The target is a PIR Superfamily Protein from Erwinia, or possibly one domain of it.

Target sequence: MQNDDSKRCLNISPVKEVSACLHSSEMEKKREYNNAYTAFIKNINLNKKDFINYDDVINGISKAKEFYDGYIRNECFAFASQLIKDSPAYQGIYSQCMINFYRQRIDFYKTYDFE

Starting nanobody, numbered sequentially along the chain: QVQLVESGGGLVQAGGSLRLSCTASGRIRRPFLMAWFRQAPGKEREFLATVLVALNLTYYMDSVKGRFTISRDKGKNTVYLQMDSLKPEDTAVYYCTAQDASDDEVNYWGQGTQVTVSS

All structures and changes in binding described here are computed predictions, and none has been measured.

The first mutant combines L to D at position 55, in CDR2, with N to Y at position 107, in CDR3, for a large predicted loss. Binder L55 lies against target F79, I93, Q96 and C97, while N107 only grazes target I12 and S13. The mutant cannot be placed reliably on the target. A charge on that mostly nonpolar patch is a plausible cause, but the two substitutions are not tested separately.

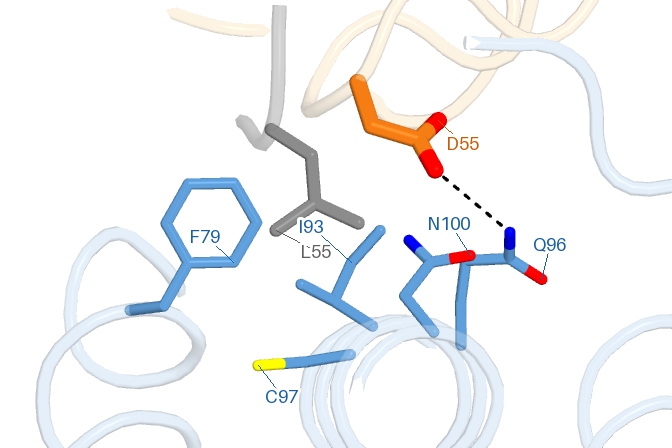
L to D at position 55 beside target F79, I93, Q96, C97 and N100, with the old side chain gray, the new one orange and target residues blue. In every panel, a dashed line is a polar contact in that particular model; a bond that most other predictions lack is treated as absent in the text.

With A to Q at position 54 and L to Q at position 57, both in CDR2, predicted affinity rises. Binder Q54 keeps alanine's backbone hydrogen bond to target Q82 and its contact with I93, and adds packing against Q82 and L83. Q57 trades leucine's contact with target M1 for a hydrogen bond to N100. Either could account for the gain, which comes despite binder Y59 no longer packing against target Q96 and binder Q99 losing a hydrogen bond. Both are carried forward.

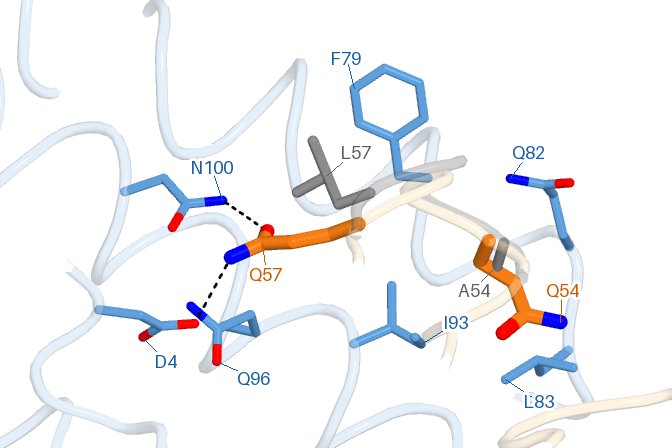
A to Q at position 54 and L to Q at position 57, with target D4, F79, Q82, L83, I93, Q96 and N100.

M to Y at position 34, in CDR1, leaves predicted affinity about level with the best design so far. Neither side chain makes lasting contact with the target, and the contacts gained and lost elsewhere seem to cancel. M34 stays.

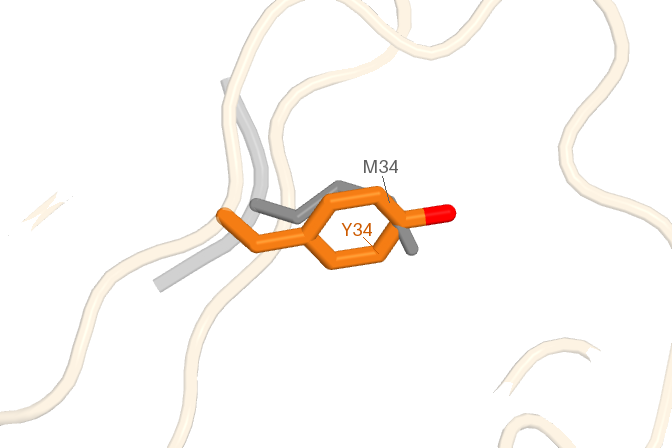
M to Y at position 34, with no target residue near enough to draw.

Changing L to R at position 52, in CDR2, brings a steep predicted loss. Binder L52 rests on target I93 and Q96, and with arginine no dependable binding arrangement emerges. A long, charged side chain probably fits poorly against this helix, so leucine is retained.

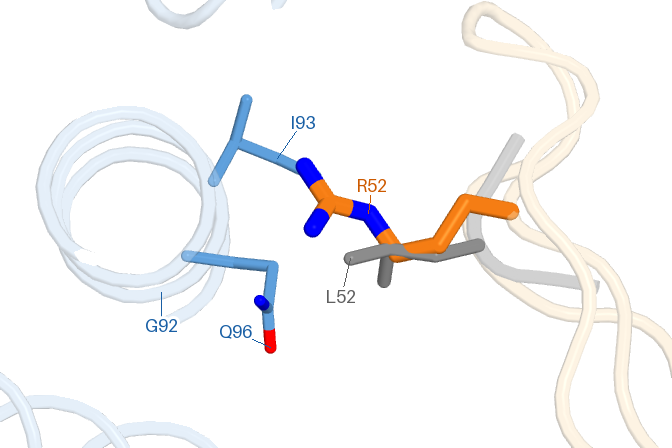
L to R at position 52, laid onto the earlier design's pose, with target G92, I93 and Q96.

Q to Y at position 54 makes little predicted difference. Tyrosine covers the same target residues, Q82, L83 and I93, but the backbone hydrogen bond to Q82 disappears. The site evidently has room for a ring, without rewarding it. Q54 remains.

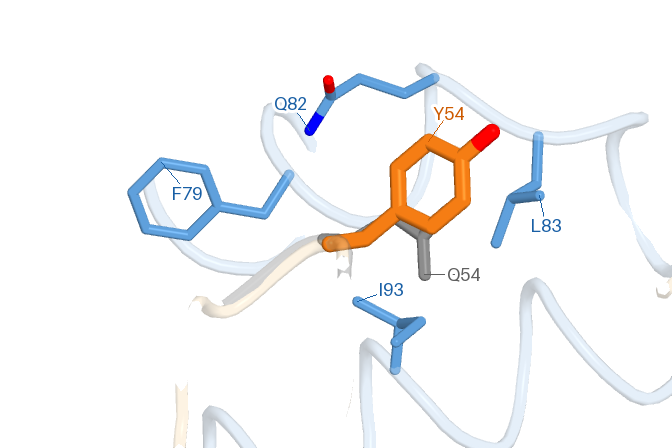
Q to Y at position 54, with target F79, Q82, L83 and I93.

For L to E at position 33, in CDR1, predicted affinity falls sharply. Binder L33 meets target L10 and V18, and the mutant's placement is uncertain. These nonpolar neighbors could not compensate a carboxylate for the water it would shed, which may explain the loss. Leucine is kept.

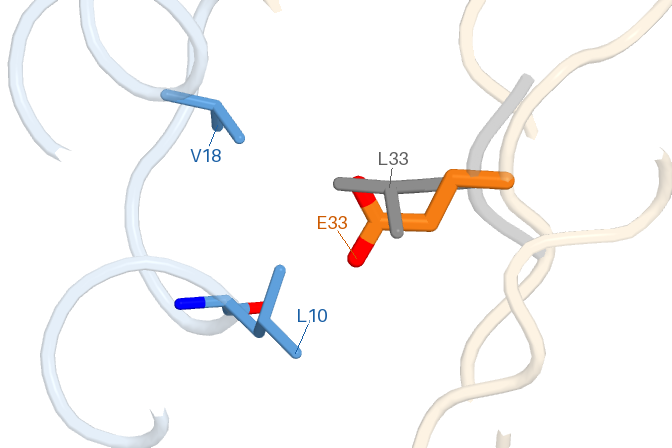
L to E at position 33, laid onto the earlier design's pose, with target L10 and V18.

Predicted affinity holds steady with Q to S at position 57. The shorter serine hardly reaches target N100 and loses glutamine's hydrogen bond to it. Binder Y59 now bonds to N100 and packs against target Q96, perhaps compensating, while binder Y60 and K65 let go of target Q2. Q57 stays, although its bond looks replaceable.

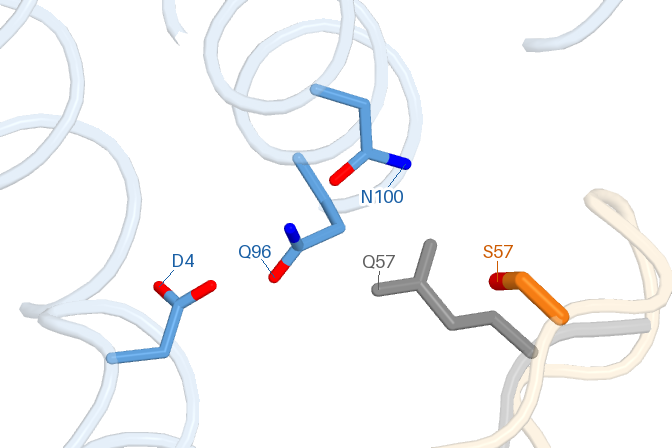
Q to S at position 57, with target D4, Q96 and N100.

F to V at position 32, in CDR1, gives a large predicted loss. The binder's phenyl ring spans target V15, V18, A89 and I93, joining two helical stretches of the surface. With valine, the model finds no convincing complex. Valine is hydrophobic too, but is probably too small to bridge them, and F32 is retained.

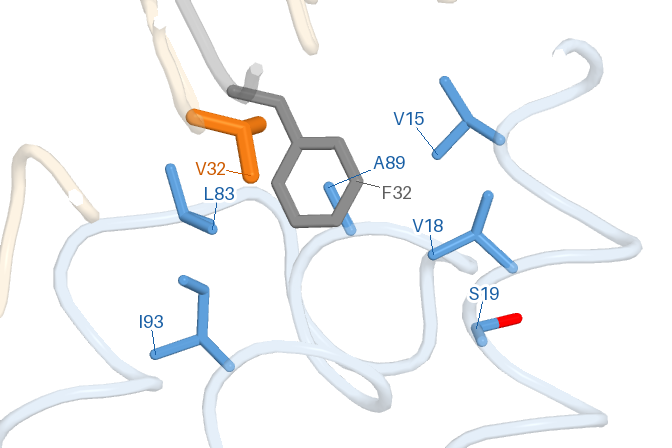
F to V at position 32, with target V15, V18, S19, L83, A89 and I93.

L to F at position 33 lowers predicted affinity. Leucine's contacts with target L10 and V18 vanish, and the ring forms no steady ones of its own. Being nonpolar is apparently insufficient here, and shape matters as well. L33 remains.

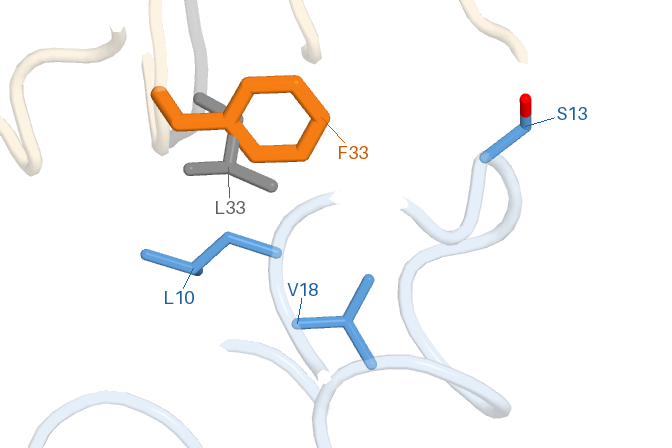
L to F at position 33, with target L10, S13 and V18.

The mutant with N to T at position 107 shows a predicted gain. In the best design so far, binder N107 hydrogen-bonds to target S13, whereas threonine only brushes S13 and P14. Binder K65 also loses touch with target Q2. These contacts do not explain the improvement. T107 is carried forward.

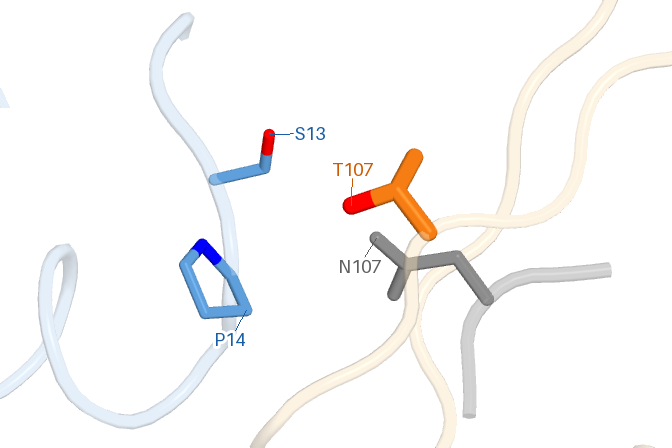
N to T at position 107, with target S13 and P14.

F to Y at position 32 is roughly neutral for predicted affinity. Tyrosine still meets target V15, A89 and I93, and exchanges V18 for L83. Keeping an aromatic ring seems to preserve the bridge, with no net benefit from the hydroxyl. F32 stays.

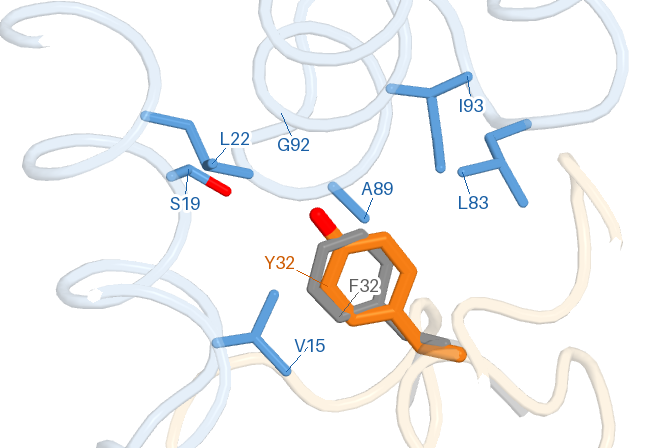
F to Y at position 32, with target V15, S19, L22, L83, A89, G92 and I93.

Predicted affinity rises with Q to L at position 99, in CDR3. Binder Q99 hydrogen-bonds to the backbone of target I12 and touches V15. Leucine gives up the bond and lies along target S13, P14 and V15. Nonpolar packing against proline and valine is probably worth more here than a hydrogen bond that water could also supply. L99 joins the best design so far.

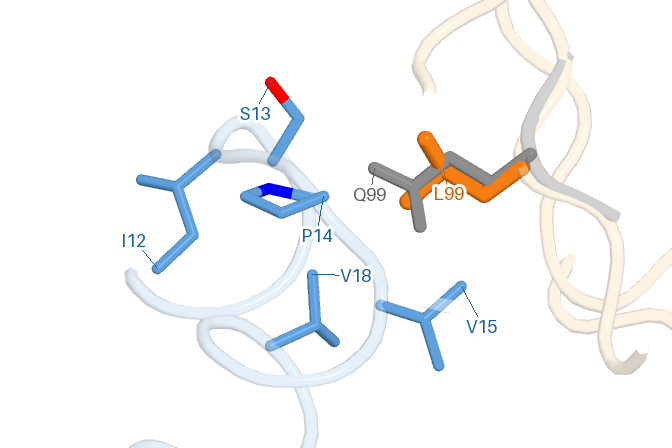
Q to L at position 99, with target I12, S13, P14, V15 and V18.

Q to F at position 54 results in a predicted loss. The ring still contacts target Q82, L83 and I93, but the backbone hydrogen bond goes, and binder Q57 and A101 lose their packing against target Q96 and L83, respectively. Tyrosine lost the same bond without penalty, in an earlier design, so the bond alone is an unlikely explanation. A polar tip may help here. Q54 is kept.

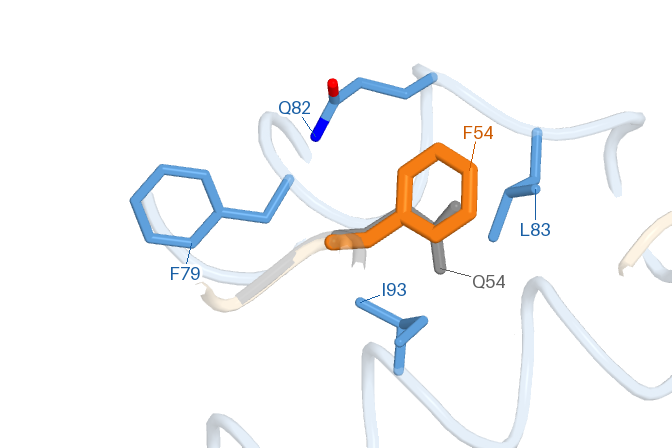
Q to F at position 54, with target F79, Q82, L83 and I93.

With Q to A at position 54, restoring the starting residue, predicted affinity falls a long way. The backbone hydrogen bond to target Q82 and the contact with I93 survive, but packing against Q82 and L83 does not. Binder L33 also separates from target L10, and binder A101 from target L83. This single substitution shows that glutamine contributes, probably through its reach, and it remains in place.

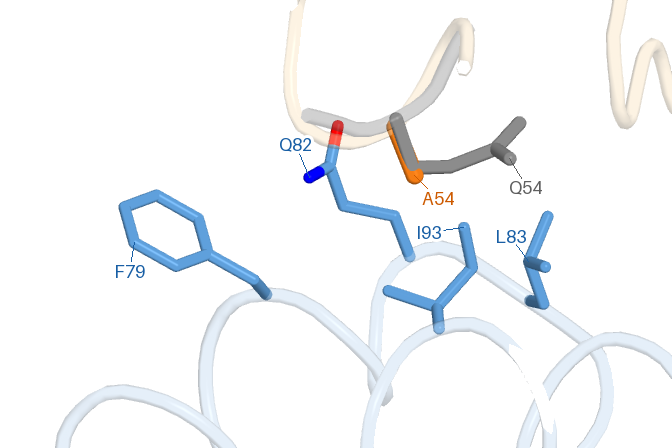
Q to A at position 54, with target F79, Q82, L83 and I93.

A large predicted loss follows F to M at position 32. Methionine contacts target A89, G92 and I93 but leaves V15 and V18. The nanobody shifts, and its L33, Q57 and L99 each lose a contact. Alongside the valine and tyrosine mutants, this suggests that a broad, rigid ring holds the interface in register. F32 is retained.

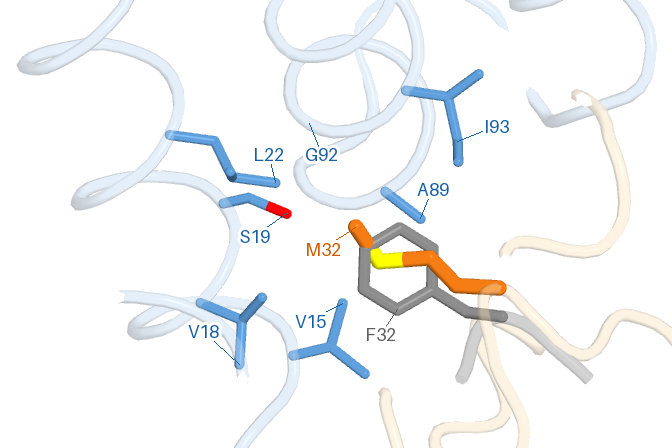
F to M at position 32, with target V15, V18, S19, L22, A89, G92 and I93.

Pairing L to G at position 33 with Q to A at position 54 sends predicted affinity sharply down. The substitutions remove side chains that meet target L10 and V18 at one site and Q82 and L83 at the other, and no trustworthy complex is modelled. Alanine at 54 is already very costly alone, so glycine's share is unknown. Neither is adopted.

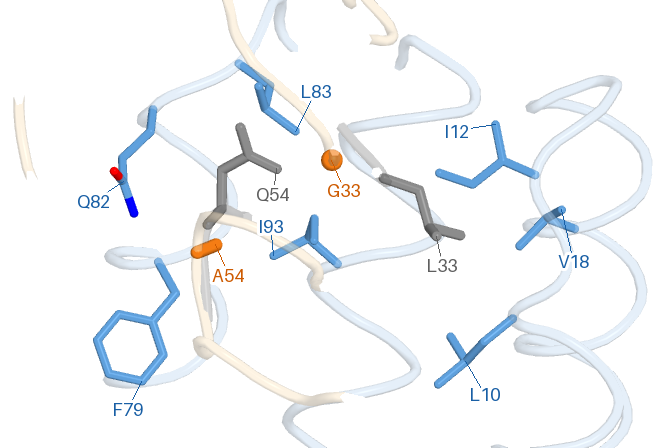
L to G at position 33 and Q to A at position 54, with target L10, I12, V18, F79, Q82, L83 and I93.

T to F at position 107 produces a large predicted loss. In the best design so far, which now carries L99, binder T107 packs against target S13 and hydrogen-bonds to it. Phenylalanine touches target I12 and S13 but cannot make that side-chain bond. Contacts rearrange elsewhere: some appear, while binder L33, F47 and L52 lose target L10, N11 and I93, respectively. The bulky ring may disturb how the nanobody sits. T107 stays.

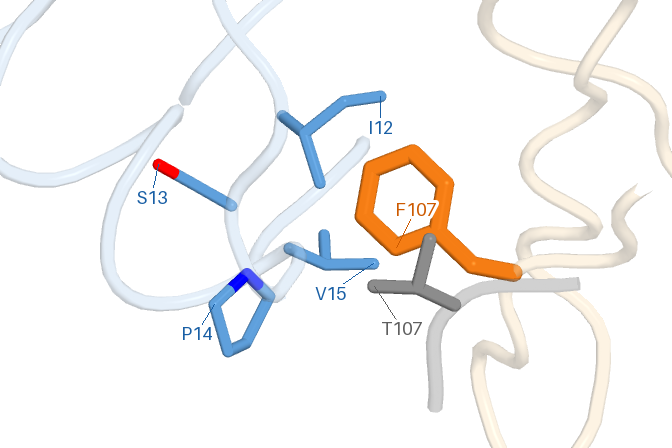
T to F at position 107, with target I12, S13, P14 and V15.

The best design overall carries A to Q at position 54, L to Q at position 57, Q to L at position 99 and N to T at position 107. Its predicted affinity is far above that of the start, and its interface is modelled with moderate confidence.

Final sequence: QVQLVESGGGLVQAGGSLRLSCTASGRIRRPFLMAWFRQAPGKEREFLATVLVQLNQTYYMDSVKGRFTISRDKGKNTVYLQMDSLKPEDTAVYYCTALDASDDEVTYWGQGTQVTVSS

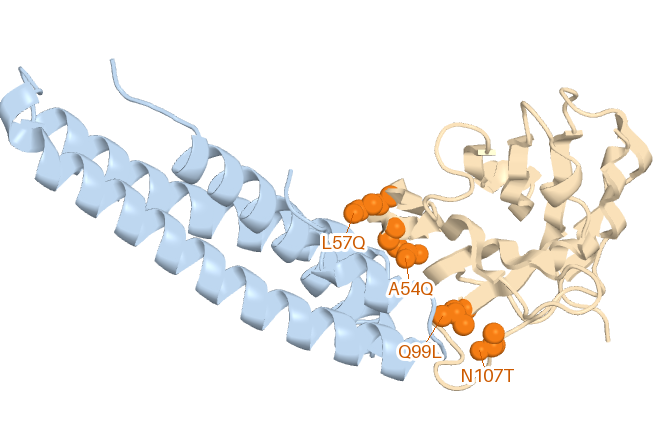
The whole final complex, with the target pale blue, the binder pale orange and side chains that differ from the start as orange spheres.

The predictions favor a binder with well-fitted hydrophobic side chains at its center: an aromatic ring at position 32 across target V15, A89 and I93, leucine at 33 against target L10 and V18, and leucines at 52 and 55 against the helix bearing I93 and Q96, although 55 is never varied alone. Leucine at 99 suits target S13, P14 and V15.

Around that center, they favor a long, polar-tipped side chain at 54 reaching target Q82 and L83, and a compact threonine at 107 beside target S13. Position 57 accepts glutamine or serine near target N100. Binder D104 and E105 are untested, but in the model D104 pairs backbone to backbone with target V15 and K16, and E105 forms a salt bridge with K16. The predictions argue against charges in the hydrophobic center, valine or methionine at 32, alanine at 54, and phenylalanine at 33, 54 or 107.